Mutating a nanobody against a Sutterellaceae protein

The target was a formylmethanofuran dehydrogenase subunit E domain-containing protein from Sutterellaceae, possibly just one domain of it. The binder was a 112-residue nanobody.

Target sequence: MTNAEEIRVTENGGKTITVITLNDCETYHGLKRCGGLALCFRMMKYALDRLVPEGEVAQRKLITLKTAFPGPGITDSAELIGRCVTRNRFMALPSEDICAPECIFGKLYFEIGYGNKVMKLTAVDGIVSPDFLAAGRKFYTGTANEKETETWIDFKGRLYDAVLSSNIENLFKIEY

Starting nanobody: EVQLVESGGGLVQAGGSLRLSCVASGITYGLLAMAWYRQPPGNERDWVATIMGGITRYADSVKGRFTVSRDNAKNTLYLQMNSLEPEDTATYYCWDYINAIWGQGTLVTVSS

The predicted pose of the binder on its target:
């Protein structure tokens, strides 16, 4: 898997094809090398390659994401790929009954839909460390100093690199 | 239950300013990641601005004119809108990333 991966979507039956890359998600989000961006992009690519019928371009309106982890990187990537936020195809799941690893914004569990088909992705244990969680908490609550902010950026970059260098099947338990 | 309520919309002349507020209730840990969107009449909802951690981002069409900020003590998100143009006419919505919820919206009308 390379950083040159593309997600191709259409809103008009294939007359116009929108091509979305991870770099496009980074530009939209305004931060580069964020693990959540890489996770969402790669999960979406993996799911759409398997859920969209062979020979078809993904119809944007059929793409949905439900998750117990609605972090900003996940959400912004889903919005860019599927307009999931602005078209009400994004849903936060209650996390209390979900068996998945804890992270900053909830549990790392995802349901990617295409029409009536759904792929469930549950992150493997240990995908993020306790130190990753502590650094992220400081950043998002606004209590991180400059050095602690650099630490968080480094953690996000390492997760980003790990996600790009791994097969999705090694990062998630997948059911569909 | 988290709820978001926007206010501060109204009619303003081009070149004028408004400040929108979004008050959140039911939040226990503050406004970690929030955004403003807008829906022009007869059009799709568009992203305007995001604030998360110490970082702010803006759509190109509003960059330099709009400022997003928050006051976690009051659980309130703000959008300061300066140098308003008729194209800024829209219903403005706040969005809470963490809870994946919208506010009810507040209408801004910019007359020429």
């Amino acid at each position: 898997m390379t950083n040159a991966e593309e997600i191709r979507v259409t809103e008009n039956g294939g007359k116009t094809i929108t091509v979305i890359t991870l770099n496009d998600c980074e530009t939209y989000h305004g931060l580069k090398r964020c693990g959540g961006l890489a996770l969402c992009f790669r999960m979406m690519k993996y799911a759409l390659d398997r859920l969209v019928p062979e020979g078809e371009v993904a119809q944007r309106k059929l793409i949905t994401l439900k998750t117990a982890f609605p972090g900003p990187g996940i959400t912004d990537s889903a919005e860019l790929i599927g307009r999931c936020v602005t078209r009400n195809r994004f849903m936060a799941l209650p996390s209390e009954d979900i068996c998945a690893p804890e992270c900053i914004f909830g549990k790392l569990y995802f349901e990617i839909g295409y029409g009536n088909k759904v792929m469930k992705l549950t992150a493997v244990d240990g995908i993020v460390s306790p130190d990753f969680l502590a650094a992220g908490r400081k950043f998002y609550t606004g209590t991180a100093n400059e050095k602690e902010t650099e630490t968080w950026i480094d953690f996000k970059g390492r997760l980003y690199d790990a996600v790009l260098s791994s097969n999705i099947e090694n990062l998630f338990k997948i059911e569909y | 239950e988290v709820q978001l309520v926007e206010s501060g919309g109204g009619l303003v002349q081009a070149g004028g300013s408004l400040r929108l507020s979004c008050v959140a209730s039911g939040i226990t840990y503050g406004l970690l990641a929030m955004a403003w969107y807008r829906q022009p009449p007869g059009n799709e909802r568009d992203w305007v601005a995001t604030i998360m951690g110490g970082i702010t981002r803006y759509a190109d069409s509003v960059k330099g004119r709009f400022t997003v900020s928050r006051d976690n003590a009051k659980n309130t998100l703000y959008l300061q809108m300066n140098s308003l143009e008729p194209e800024d006419t829209a219903t403005y919505y706040c969005w809470d990333y963490i809870n994946a919820i919208w506010g009810q919206g507040t209408l801004v009308t910019v007359s020429s």

The site on the target took in helical residues (including H29, P72, T75, D76, F139 and Y140), strand residues (F90 to A92) and loops (including L31, V85 to N88 and F105). Numbering runs sequentially along each chain and follows no antibody scheme. All structures and effects were computed, and none was measured by experiment.

The first variant combined L32→V in CDR1 with G53→S in CDR2. L32 had rested against target T141, and G53 had grazed target F139 and Y140. Our model estimated that the pair left binding about the same. V32 met Y140 instead and S53 lay against F139, but binder I55 lost F139, and binder R57 and W95 also gave up contacts. Gains and losses may have cancelled. The starting design remained the running best.

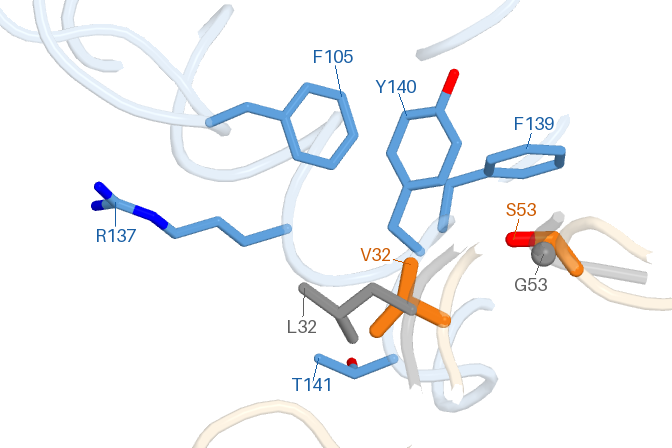
L32→V and G53→S near target F139, Y140 and T141, with old side chains in gray, new ones in orange and target residues in blue. Here and below, any dashes link polar atoms that lie close in one sampled model; only those that persist from model to model count as bonds in the text.

Next came Y29→D in CDR1 with M52→E in CDR2. Binder Y29 had no lasting contact, while M52 lay among target H29, L31, P72 and Y140. The pair was predicted to make the nanobody bind far better. D29 also stayed clear of the target, but E52 kept P72 and Y140 and hydrogen-bonded to the latter, and binder R57 gained a hydrogen bond to target H29. A carboxylate probably suits the tyrosine hydroxyl better than methionine does, though neither mutation was tested alone. Both were carried forward.

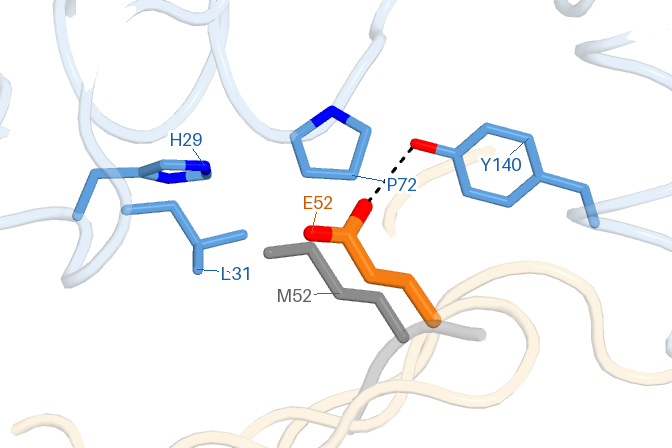
M52→E with target H29, L31, P72 and Y140.

N99→H changed a CDR3 residue that only brushed target A92. With it, predicted binding came out stronger than for the running best. H99 was just as marginal to the interface, so the contacts did not explain the gain. The mutation was kept.

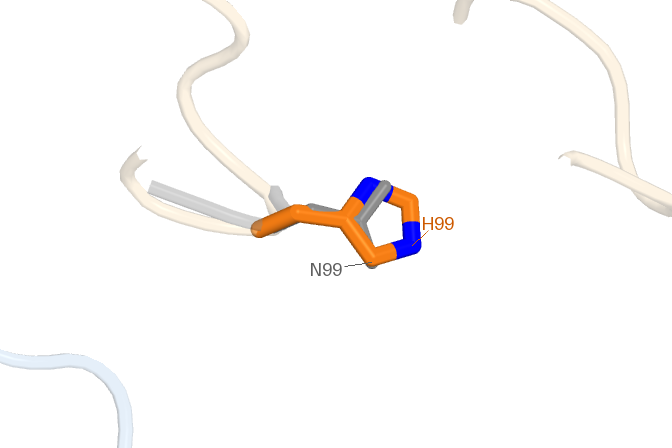
N99→H, with no target residue close enough to be drawn.

R57→T in CDR2 was paired with Y97→M in CDR3. R57 had hydrogen-bonded to target H29, touched G30 and L31, and formed a salt bridge with D76. Y97 had lain against target P72, T75 and D76, hydrogen-bonding to the last. The model estimated that the pair greatly diminished binding. T57 retained only G30 and L31, and M97 only P72. Leaving the charged D76 without either partner was a likely cost.

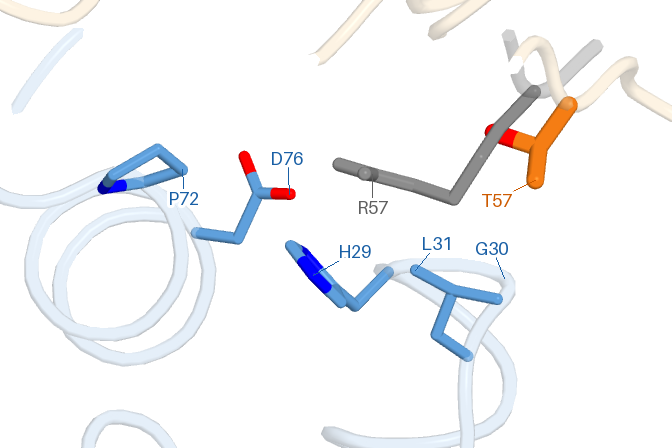
R57→T with target H29, G30, L31, P72 and D76.

E52→Y replaced the glutamate that touched target P72, F139 and Y140, hydrogen-bonded to Y140 and, in this comparison, formed a salt bridge with K156. The variant was expected to bind far worse. Y52 reached H29 and L31 and hydrogen-bonded to H29, but the bonds to Y140 and K156 vanished, as did one from binder R57 to H29. The ring's added surface apparently could not replace the carboxylate's polar interactions.

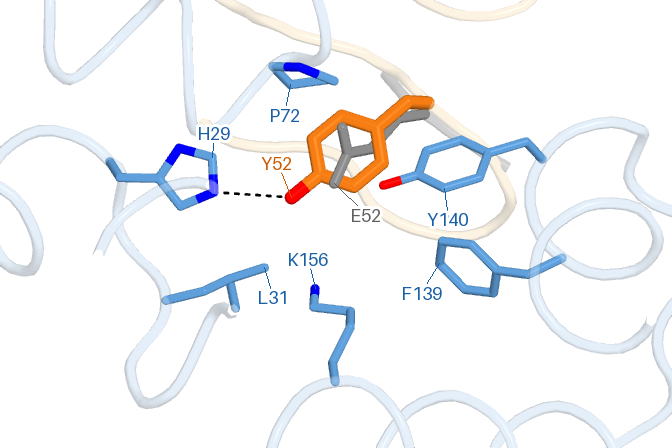
E52→Y with target H29, L31, P72, F139, Y140 and K156.

R57→T was then made alone, at the arginine linking target H29 and D76. Computed binding came out weaker than for the running best. T57 still touched G30 and L31, but lost the hydrogen bonds and salt bridge, presumably being short and uncharged. The drop was smaller than with Y97→M included, suggesting that losing the tyrosine had carried its own cost.

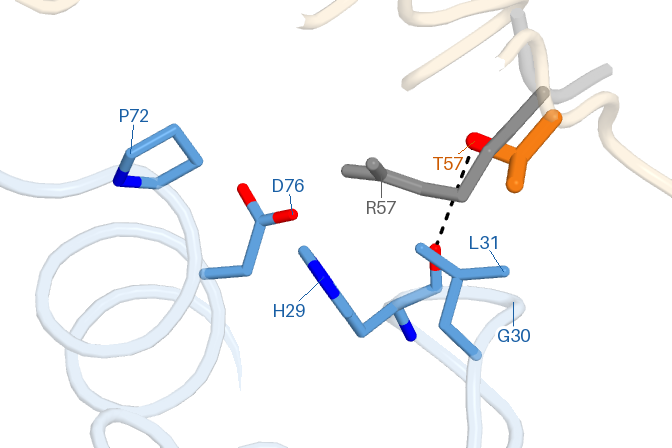
R57→T alongside target H29, G30, L31 and D76.

G54→L added a side chain in CDR2 where glycine had only skimmed target F139. Our model estimated that it reduced binding. L54 approached F139, G142, A144 and T149 without settling against any. It may have cost the loop glycine's backbone freedom while burying little in return.

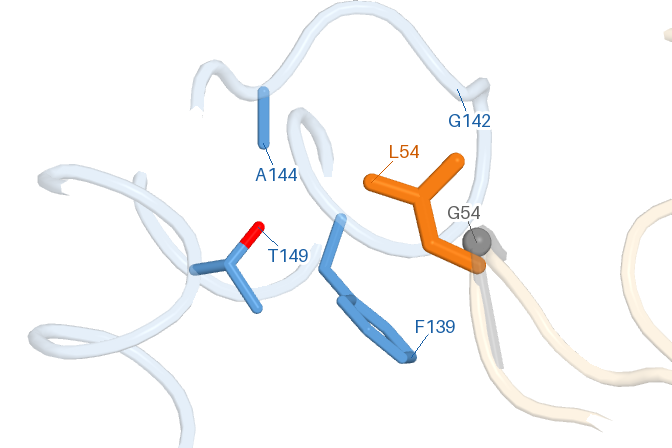
G54→L with target F139, G142, A144 and T149.

A33→L in CDR1 came with Y97→Q. A33 had been in slight contact with target P72 and Y140, and Y97 had covered P72 and T75 while bonding to D76. The prediction was for much poorer binding. L33 pressed against P72, F105 and Y140, and Q97 hydrogen-bonded to T75 and the backbone of P70 and G71. However, position 97 lost P72 and D76, and binder R57 lost part of its hold on target H29 to L31. The new contacts seemed a poor trade, though either mutation could have been responsible.

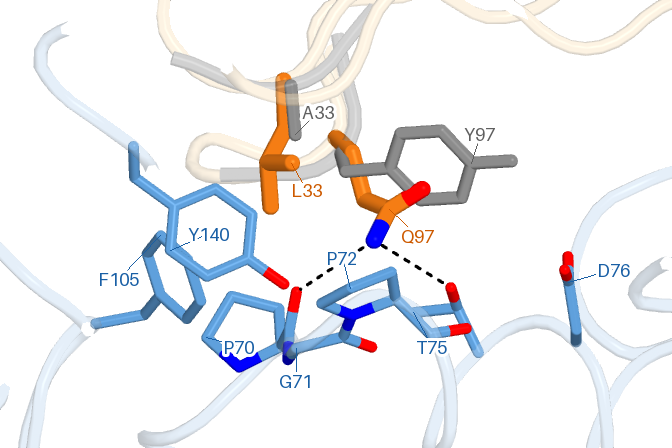
Y97→Q and A33→L with target P70, G71, P72, T75, D76, F105 and Y140.

W95→Y and Y97→K were made together in CDR3, where W95 leaned on target V85 and Y97 spanned P72, T75 and D76. Modelled binding came out far weaker than for the running best. Y95 kept V85, and K97 kept P72 and T75 and formed a salt bridge with D76. Binder R57 again loosened, and binder A100 lost target A92. A charge partner for D76 was evidently not enough, perhaps because the larger rings had helped seat the loop.

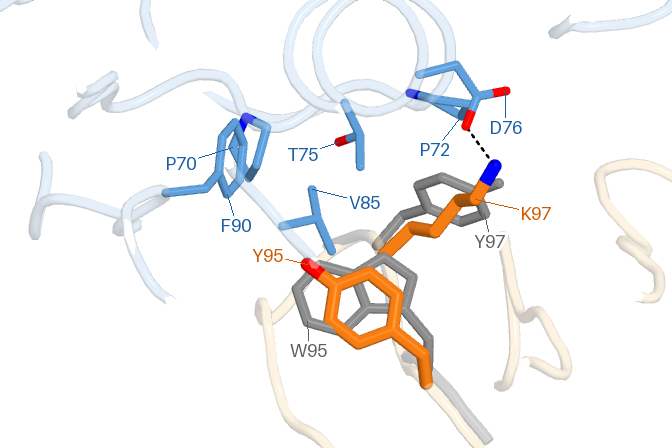
Y97→K and W95→Y with target P72, T75, D76, V85 and F90.

G54→Y put an aromatic residue at the glycine bordering target F139. The model estimated a large loss of binding. Y54 lay against G142 and A144 and hydrogen-bonded to the G142 backbone, while binder R57 lost a hydrogen bond to H29. Accommodating the ring may have disturbed CDR2.

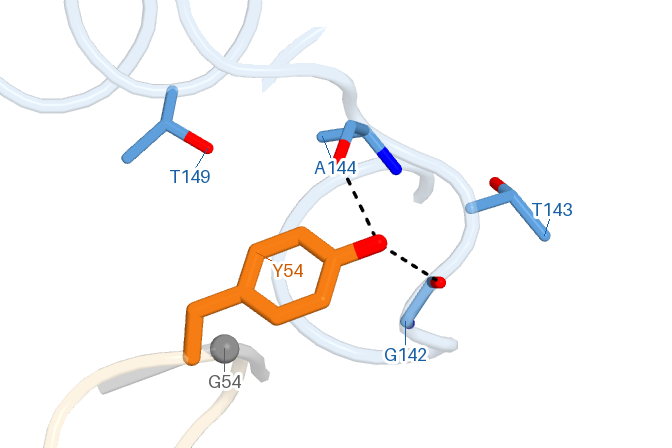
G54→Y with target G142, T143, A144 and T149.

G54→V tried a smaller, branched residue at the same light contact with target F139. It was predicted to make the nanobody bind worse. V54 still only skimmed F139, and although binder L32 gained target F105 and T141, the contacts offered no clear cause. A backbone preference for glycine would fit all three substitutions.

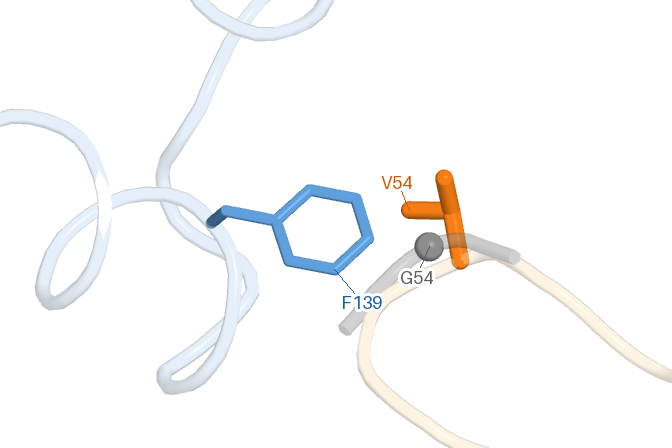
G54→V beside target F139.

G53→A added a methyl group to the neighboring glycine, which grazed target F139 and Y140. Predicted binding came out far weaker than for the running best. A53 sat against both rings and no contact was lost, so the contacts did not account for the drop. Crowding or backbone strain was possible, but serine had been tolerated alongside L32→V in the starting design, so any such limit probably depended on the surroundings.

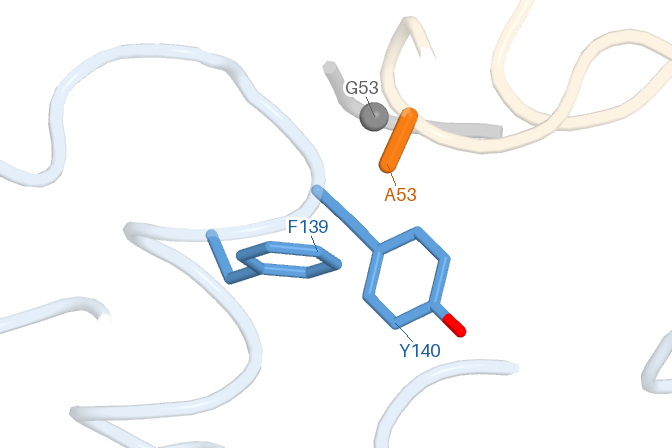
G53→A with target F139 and Y140.

E52→F was combined with I98→H in CDR3. E52 had bonded to target Y140 and K156, and I98 had rested on target F105. Our model estimated that the pair sharply diminished binding. H98 kept F105, and F52 touched H29, L31, P72, F139 and Y140 but made no polar bonds. Binder R57 loosened, and a new salt bridge from binder D29 to target R137 did not compensate. The resemblance to E52→Y pointed to position 52, although I98→H may have contributed.

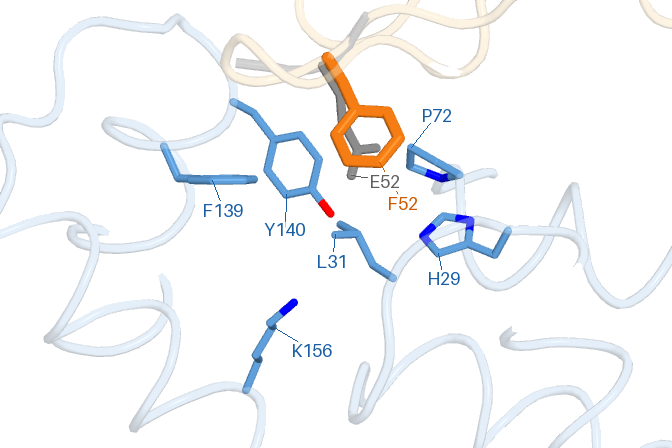
E52→F with target H29, L31, P72, F139, Y140 and K156.

G53→M and Y97→N altered the glycine beside target F139 and Y140 and the tyrosine over P72, T75 and D76. This variant was expected to bind far worse. It could not be placed reliably on the target, so its contacts were unknown and no structural reason could be drawn.

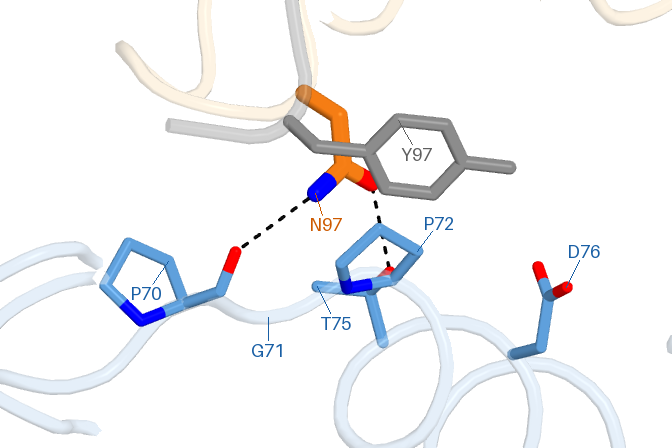
Y97→N with target P70, G71, P72, T75 and D76.

G53→R and G54→A replaced both glycines at the edge of target F139. Computed binding came out far below the running best. R53 lay against F139 and G142, and A54 made no consistent contact. The CDR2 turn may have lost a shape it needed, though the two effects could not be separated.

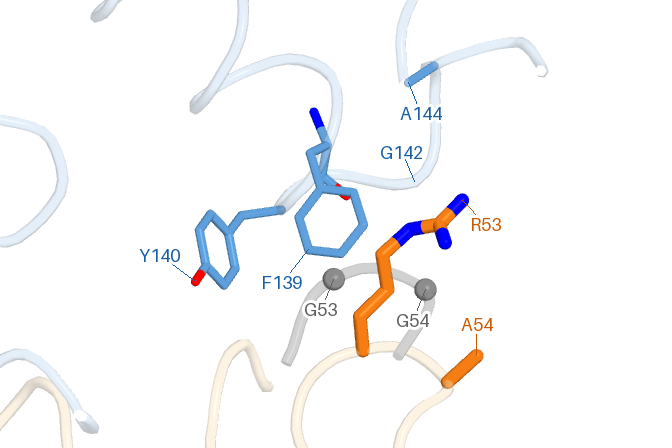
G53→R and G54→A with target F139, Y140, G142 and A144.

I98→R changed the CDR3 residue resting on target F105. The model estimated that it boosted binding. R98 kept that contact and added a hydrogen bond to the F105 backbone, while binder L32 and A33 also came against F105. Arginine probably suited this loop because its long chain can lie along a ring while its tip donates a hydrogen bond. The mutation was carried forward.

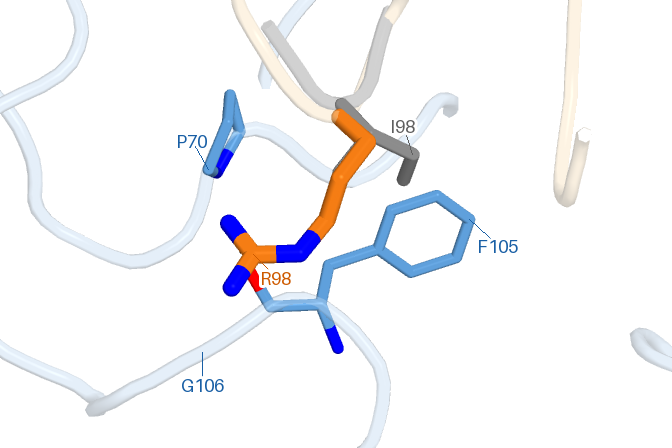
I98→R with target P70, F105 and G106.

E52→Y was repeated on this new background, where E52 touched target P72 and Y140 and hydrogen-bonded to Y140. It was predicted to make binding far worse. Y52 bonded to H29 and spread over L31, P72, F139 and Y140, but again lacked the Y140 hydrogen bond. This time binder R57 lost nothing, which strengthened the inference that the glutamate itself mattered.

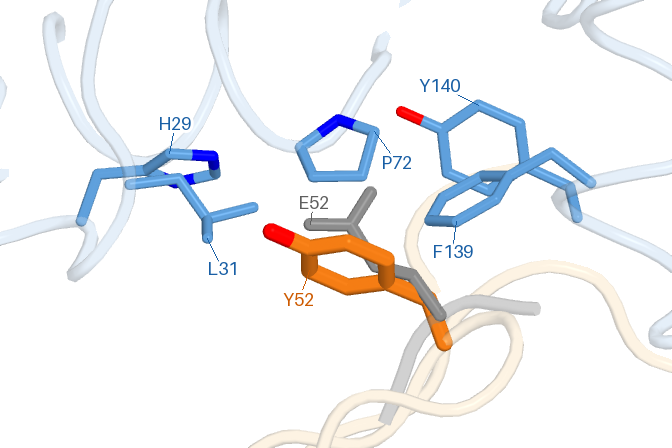
E52→Y with target H29, L31, P72, F139 and Y140.

The overall best design carried Y29→D, M52→E, I98→R and N99→H. It was predicted to bind far better than the start, with a confidently modelled interface.

Final nanobody: EVQLVESGGGLVQAGGSLRLSCVASGITDGLLAMAWYRQPPGNERDWVATIEGGITRYADSVKGRFTVSRDNAKNTLYLQMNSLEPEDTATYYCWDYRHAIWGQGTLVTVSS

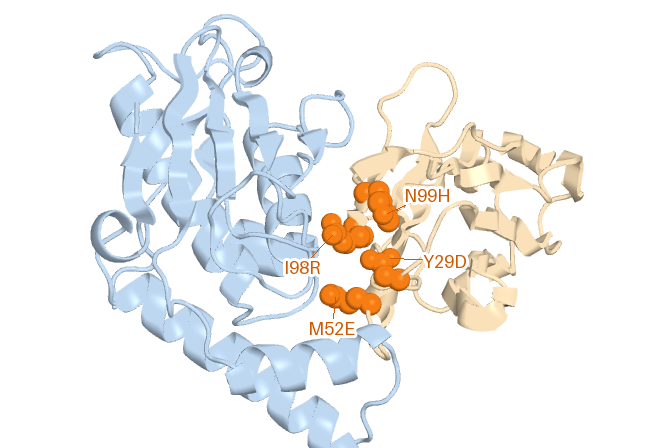
The final complex, with the target in pale blue, the binder in pale orange and side chains that differ from the start as orange spheres.

The predictions favored a binder that met this target with well-placed polar groups. They preferred glutamate at 52 bonding to target Y140, arginine at 57 linking target H29 and D76, and arginine at 98 engaging the ring and backbone of target F105. Tyrosine at 97, covering target P72 and T75 and bonding to D76, also looked important, although it was never replaced alone. Histidine at 99 helped for unclear reasons. Binder W95, A100 and W102 covered the patch around target V85, F90 and A92, and framework E44 paired with target R87, but their individual worth was untested. The predictions disfavored aromatic residues at 52, a short neutral residue at 57 and replacing G54 or, in the improved designs, G53. Extra contacts were generally not favored when they came at the expense of those polar bonds or glycines.